# Tuning a minibinder against an OmpA-like domain

The starting design is a 70-residue minibinder that lays its third strand along a strand of its target and rests its first helix against a target helix. The target is an OmpA-like domain-containing protein from Nitrospinota, possibly just one domain of it.

Target sequence: MKIEGHTDNAPIRTAHFPSNWELSASRAAEVARMLVTAGFPGEKLSIEGFAQYRPKIPNDSPQSRAVNRRIETVYQRGSVRKNMIDILRR

Starting binder: GKQYIDLSKFGMLIELEGDEMVRIIFEDAKRSDVERVLRRIIRALPRIERNPPPNVEIKKRYFLEALKDL

Predicted structure:
Amino acid sequence: MKIEGHTDNAPIRTAHFPSNWELSASRAAEVARMLVTAGFPGEKLSIEGFAQYRPKIPNDSPQSRAVNRRIETVYQRGSVRKNMIDILRR
Amino acid sequence: GKQYIDLSKFGMLIELEGDEMVRIIFEDAKRSDVERVLRRIIRALPRIERNPPPNVEIKKRYFLEALKDL
Repeated sequence: MKIEGHTDNAPIRTAHFPSNWELSASRAAEVARMLVTAGFPGEKLSIEGFAQYRPKIPNDSPQSRAVNRRIETVYQRGSVRKNMIDILRR
Repeated sequence: GKQYIDLSKFGMLIELEGDEMVRIIFEDAKRSDVERVLRRIIRALPRIERNPPPNVEIKKRYFLEALKDL
């Protein structure tokens, strides 16, 4: 399962988050910790921070910017990783 | 086609695309609500993998049942 952090295009510079890269990665990491605490196996998790560079829709309005400020948790059945595990087990 | 489960009362949305993927999308959702929703979805995944639904509409019904008590 992948945890993807995304921001809108607003610039951010704080002591804790020098850029949207750190902000998006930190939000994804927070969700990963939440899942491990809830009992999800940590070895099956990965996190990614995409900053502002993977918008879901163009950053044209306050509403569209709100849509782009998001976390996505993605589970994909029958991934390439599953196929490789099956091959290795043969 | 895409199917959706609207969890906007929790600040969340579920996208179901084809038979092979689920996406849970949120911003500023309460931690406890995120934990409850994600736990329900994760618990439903092994059943769906063993008994794959024939289409995305039936897959949506399986997730709606998993989320019934929220």

All structures here are computed, and each mutation's effect is inferred from a prediction rather than measured.

On the binder's strand, V22, I24 and F26 form backbone hydrogen bonds with target Y75, T73 and I71. On its helix, V34, L38 and I42 cover target M34, L35 and F40. Salt bridges link binder E15, R23 and E27 to target K56, E72 and R69. Below, residues belong to the binder unless marked as the target's.

## I25Y

I25Y is expected to give a weaker binder than the start. Strand residue I25 lies against target R70 and E72, and with tyrosine the binder cannot be placed reliably. The ring may be too bulky there.

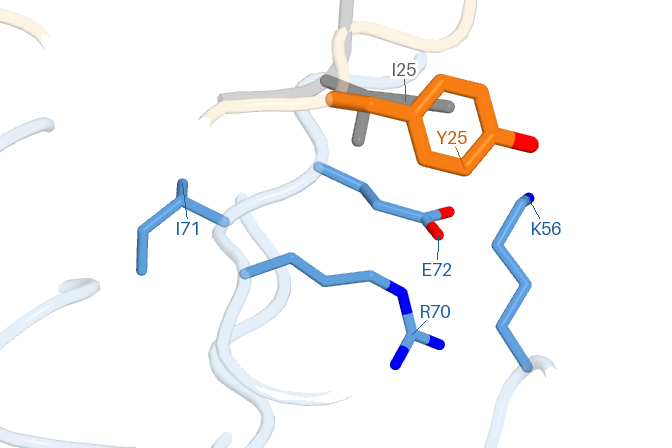
I25Y laid onto the earlier pose, with the old side chain gray, the new one orange and target K56, R70, I71 and E72 blue. These views use one predicted model apiece and draw its polar contacts as dashes; the description keeps to bonds found in a majority of the models.

## E20H, I25W, R39M

Together, E20H, I25W and R39M come out far behind in the prediction. E20 pairs with target R77 through the backbone, while helix residue R39 only grazes target A38. No dependable pose emerges. Another large ring at position 25 is a suspect, though not isolated.

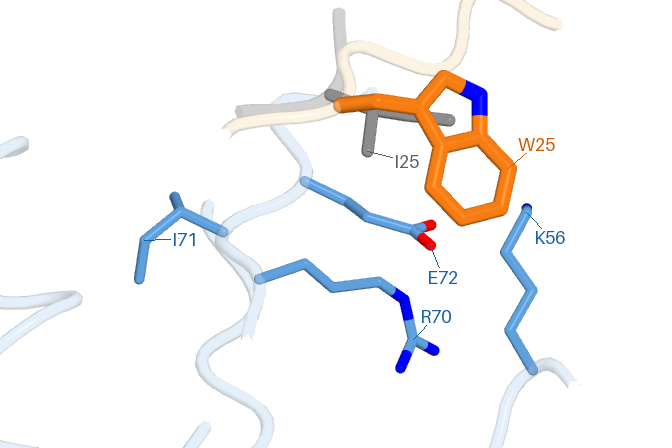
I25W on the earlier pose, beside target K56, R70, I71 and E72.

## M21W, I24L, E49W

With M21W, I24L and E49W, the modelled interface deteriorates sharply. Beforehand, M21 makes little contact, I24 pairs with target T73, and helix residue E49 hydrogen-bonds to target Y75 and R77. The new placement is uncertain; two tryptophans may crowd this end of the interface.

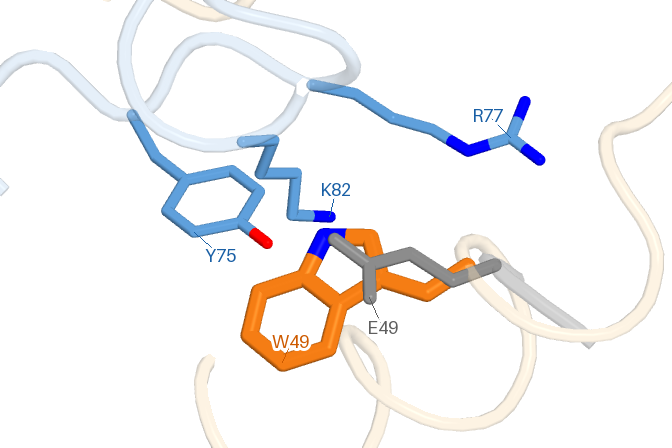
E49W on the earlier pose, near target Y75, R77 and K82.

## E27D, V34I, I48L

The variant carrying E27D, V34I and I48L greatly outperforms the start in silico and becomes the best design so far. The shorter loop residue D27 still touches target R69, but moves its salt bridge to target R27 and adds a backbone hydrogen bond there. I34 stays against target M34, and L48 has no lasting contact. The new loop pairing may explain the gain, although the three mutations cannot be separated.

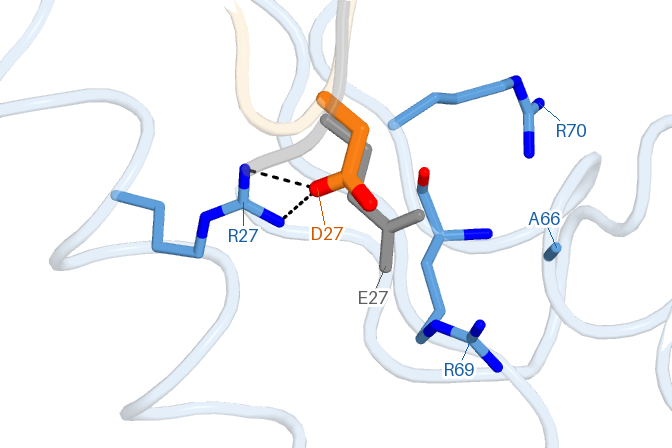
E27D with target R27, A66, R69 and R70.

## I24L, R31I, P46F

The predicted effect of I24L, R31I and P46F is negative. L24 keeps its bond to target T73, and F46 reaches from the helix to target P41, M84 and L88. However, I31 largely withdraws from target M34, and M21 loses the backbone bond to target Y75 that it has in the best design so far. These losses may outweigh the added packing.

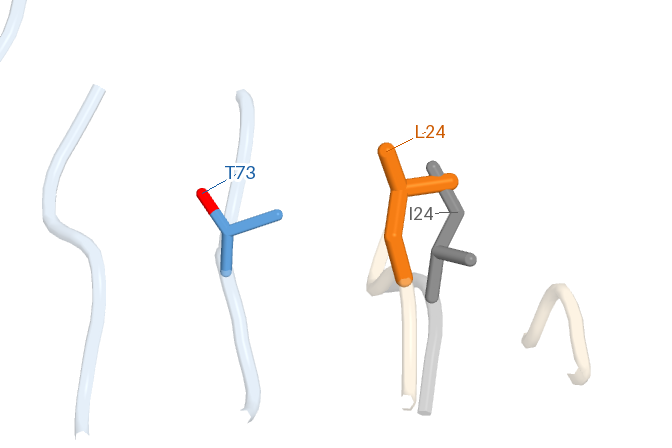
I24L beside target T73.

## R23T, E35W, P46W

R23T, E35W and P46W underperform badly in silico. The tryptophans settle against target M34, F40 and P41, but the pose shifts, and the short, neutral T23 cannot replace R23's salt bridges to target E4 and E72. Either the bulk or the lost charge pairing could contribute.

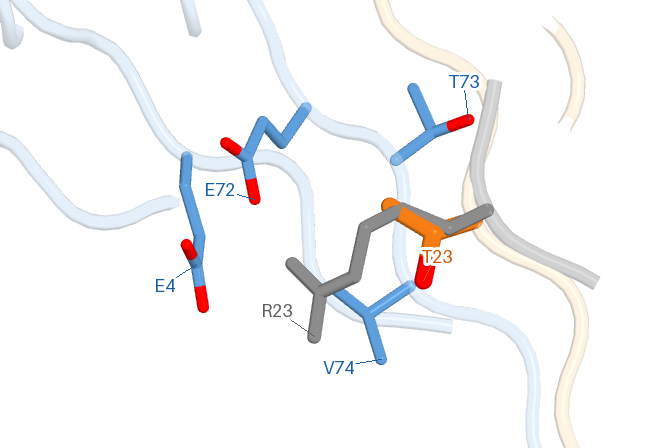
R23T with target E4, E72, T73 and V74.

## E20R, R31P, I34V

A much weaker binder is expected from E20R, R31P and I34V. E20 touches target V74, while R31 and I34 both lean on target M34. The variant finds no convincing pose. Proline, lacking a backbone NH, may disturb the helix, and the charge reversal at position 20 is another candidate.

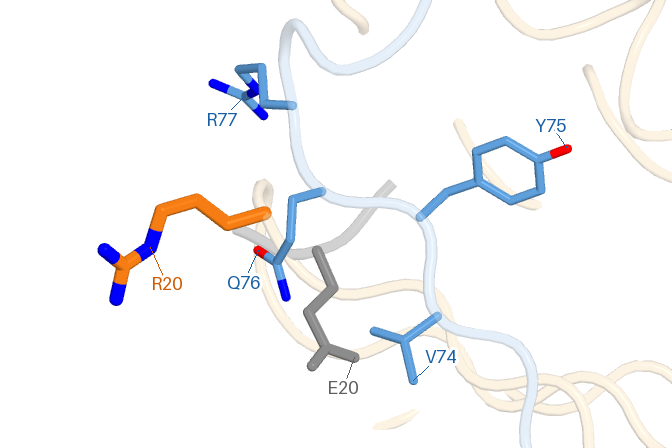
E20R on the earlier pose, near target V74, Y75, Q76 and R77.

## I24Y, I25S, E49N

The prediction puts I24Y, I25S and E49N far behind. The two isoleucines lie along target R70, E72 and T73, and E49 hydrogen-bonds to the backbone of target G78. The new arrangement is unresolved. Beta-branched residues favor strands, so removing two may loosen the pairing edge.

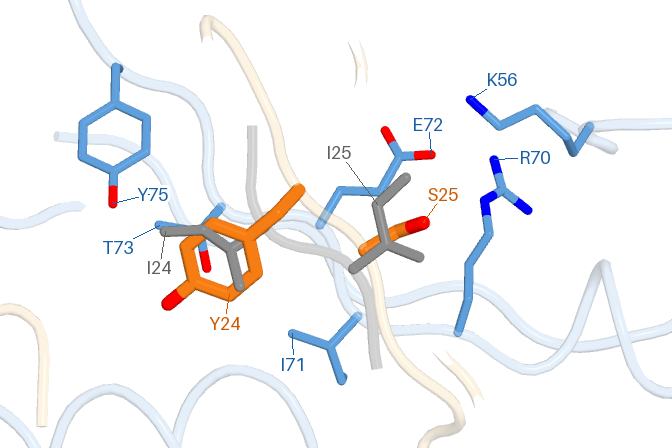
I24Y and I25S with target K56, R70, I71, E72, T73 and Y75.

## V22L

V22L has a negative predicted effect. Position 22 keeps its backbone bond to target Y75, but M21 loses its own, even as E20 and D28 gain contacts with target R77 and R27. Leucine may support the local strand shape less well than valine.

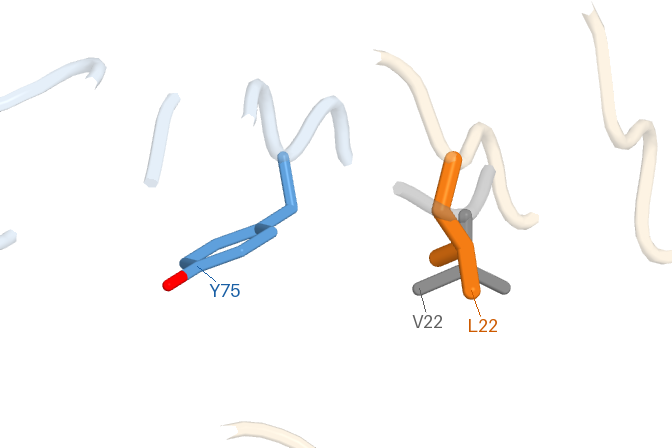
V22L beside target Y75.

## P52I

P52I leaves the prediction essentially unchanged and is not kept. This loop position gains a backbone hydrogen bond to target R77, as does E49, while E20 leaves target V74. The changes may offset one another.

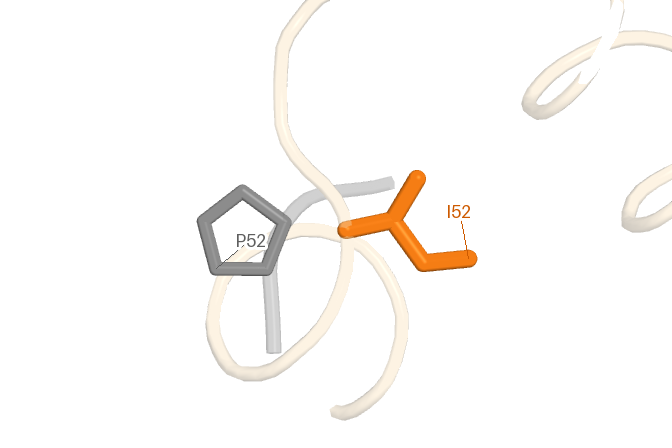
P52I, with no target residue near enough to draw.

## V22E, I34Y, R43K

The modelled interface deteriorates greatly with V22E, I34Y and R43K. E22 retains the backbone bond to target Y75, Y34 loses contact with target M34, and helix position 43 has no steady partner either way. Tyrosine may fit poorly between the helices, and glutamate favors strands less than valine does.

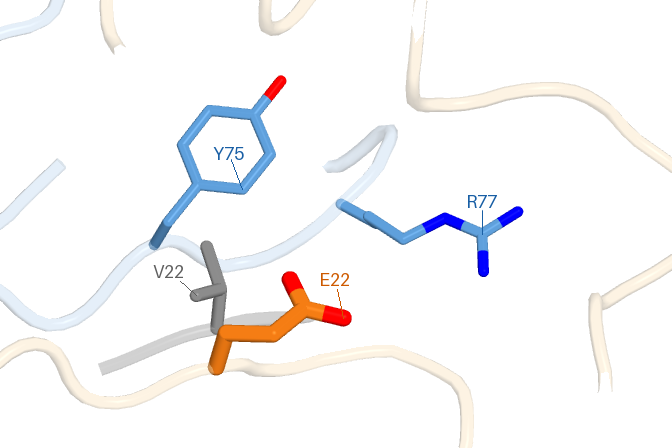
V22E with target Y75 and R77.

## M21E

M21E comes out about level in the prediction and is not carried forward. Methionine's backbone bond to target Y75 and its packing give way to glutamate contacts with target V74 and Q76, which may compensate.

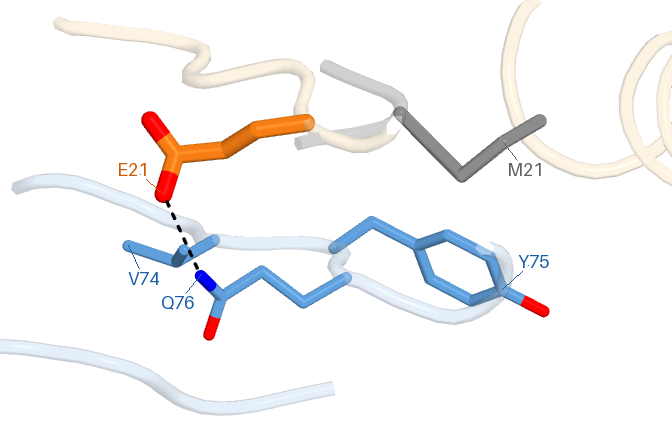
M21E near target V74, Y75 and Q76, with the old binder laid onto the new pose.

## F26I

F26I is expected to give a stronger binder and joins the best design so far. Isoleucine keeps the packing against target V31 and I71 and the backbone bond to the latter. D28 takes over from D27 at target R27 and pairs its backbone with target R69. The smaller, beta-branched residue may let the strand pairing run further.

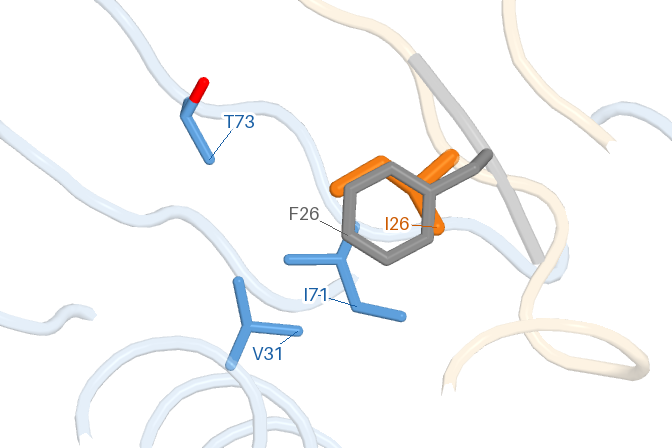
F26I with target V31, I71 and T73.

## R23V, P46R, V56A

R23V, P46R and V56A come out ahead in the prediction, and all are kept. The pose shifts: position 23 gives up its salt bridges and replaces I24 as the backbone partner of target T73. R46 hydrogen-bonds to the backbone of target G39, loop residue A56 grazes target R77, and D19 now engages target Q76 and R77. Valine may suit this new strand alignment, but no single mutation can be credited.

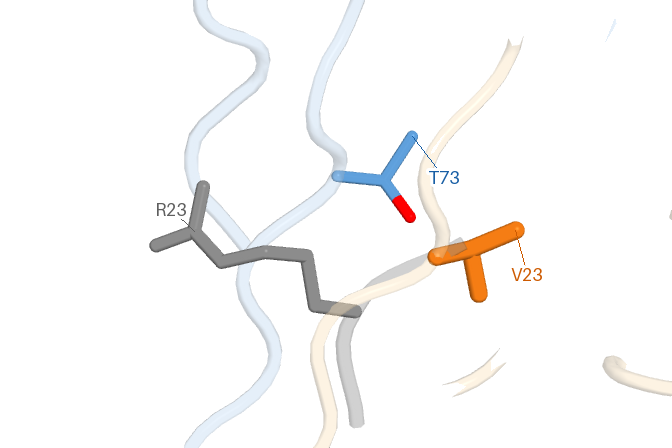
R23V beside target T73, with the old binder laid onto the new pose.

## D19T

D19T underperforms in silico. The loop keeps its backbone bond to target R77 but loses its hydrogen bond and packing with target Q76. P53 and N55 also release target R77, suggesting that aspartate helps organize this end of the interface.

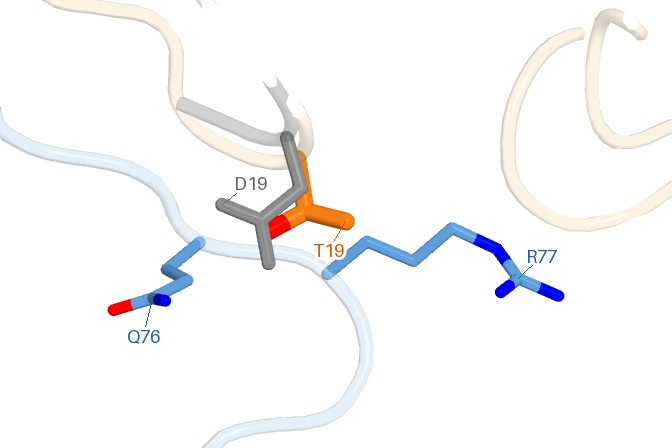
D19T with target Q76 and R77.

## M21E, D27E, A56V

For M21E, D27E and A56V, the predicted effect is strongly negative. E21 loses the bond to target Y75, the longer E27 loses those to target R27 and R69, and V56 has no steady partner. The strand slips back toward its earlier alignment. M21E alone is neutral in an earlier design, which casts suspicion on D27E, though the pose has changed since.

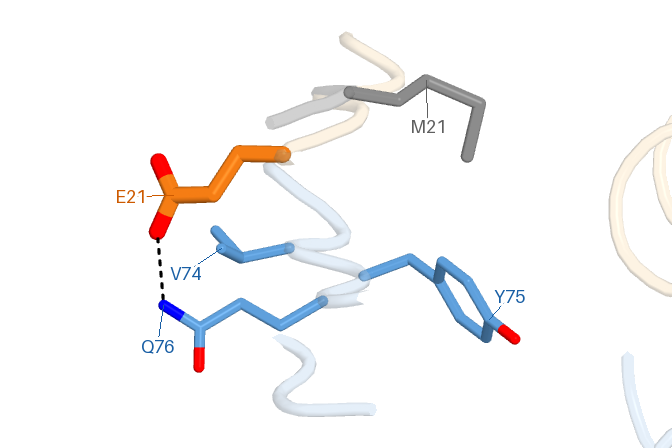
M21E near target V74, Y75 and Q76, with the old binder laid onto the new pose.

## I26V, R39M, L48T

I26V, R39M and L48T fall behind in the prediction. Position 26 now only skims the target with either residue, and M39 preserves the contact with target A38. The smaller, polar T48 nearly loses target R77, and D19 lets go of target Q76, so the cost may lie at that end.

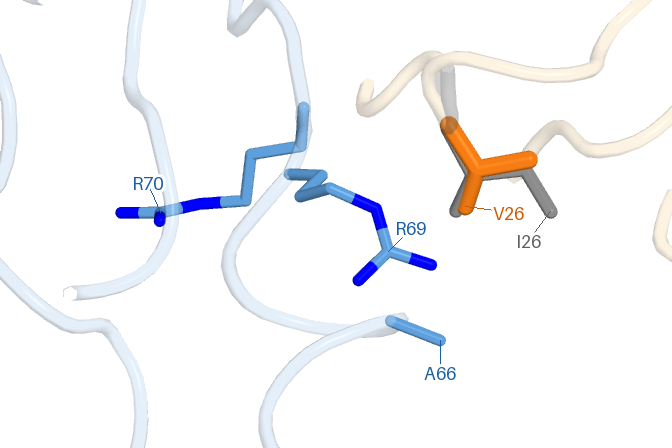
I26V with target A66, R69 and R70.

## M21K, V23Q, I34V

With M21K, V23Q and I34V, the design is expected to be a far weaker binder. K21 detaches from target Y75, Q23 trades backbone pairing with target T73 for a hydrogen bond to target E72, and the shorter V34 loses target M34. Both strand and helix appear to suffer.

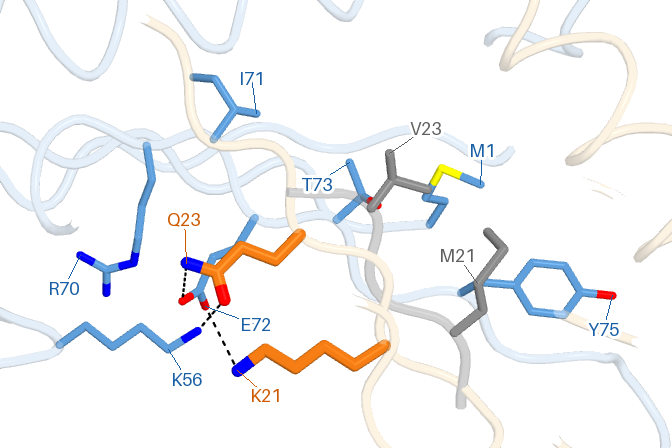
V23Q and M21K with nearby target residues, including E72, T73 and Y75.

## D19G, E35D, I42M

D19G, E35D and I42M underperform by a wide margin in silico. Beforehand, D19 holds target Q76 and R77, E35 touches target M34, and I42 nestles among target L35, A38 and F40. All three sites change and no reliable pose remains, so the contacts cannot identify the cause.

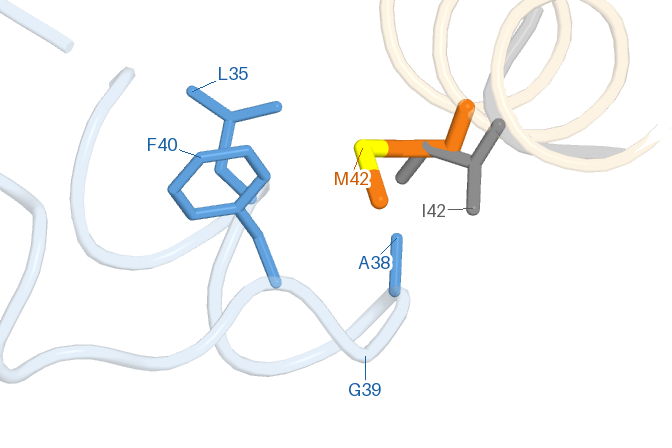
I42M with target L35, A38, G39 and F40.

## The final design

The best design overall carries R23V, F26I, E27D, V34I, P46R, I48L and V56A. It comes out far ahead of the start in the prediction, with a confidently modelled interface.

Final binder: GKQYIDLSKFGMLIELEGDEMVVIIIDDAKRSDIERVLRRIIRALRRLERNPPPNAEIKKRYFLEALKDL

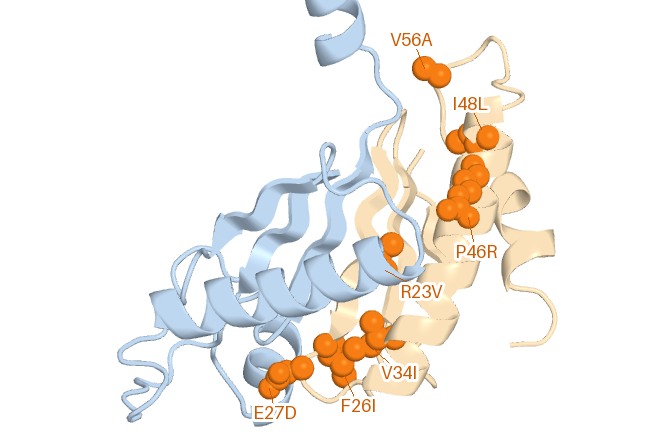
The final complex, with the target pale blue, the binder pale orange and the mutated side chains as orange spheres.

## What this target wants

The predictions favor a long paired strand, with binder M21, V23 and I25 bonded through the backbone to target Y75, T73 and I71. Valine and isoleucine suit positions 22 to 26. Short acidic residues are favored at both ends: D19 for target Q76, and D27 for target R27.

On the helix, the predictions favor aliphatic side chains at 34, 38 and 42 to cover target M34, L35, A38 and F40. L45 and L48 supply packing against target Y75 and R77, while polar R46 and E49 add hydrogen bonds.

Single mutations argue against tyrosine at 25, leucine at 22 and threonine at 19. Combined mutations suggest, less firmly, avoiding large aromatics or a new proline on the helix, and polar replacements in the middle of the strand.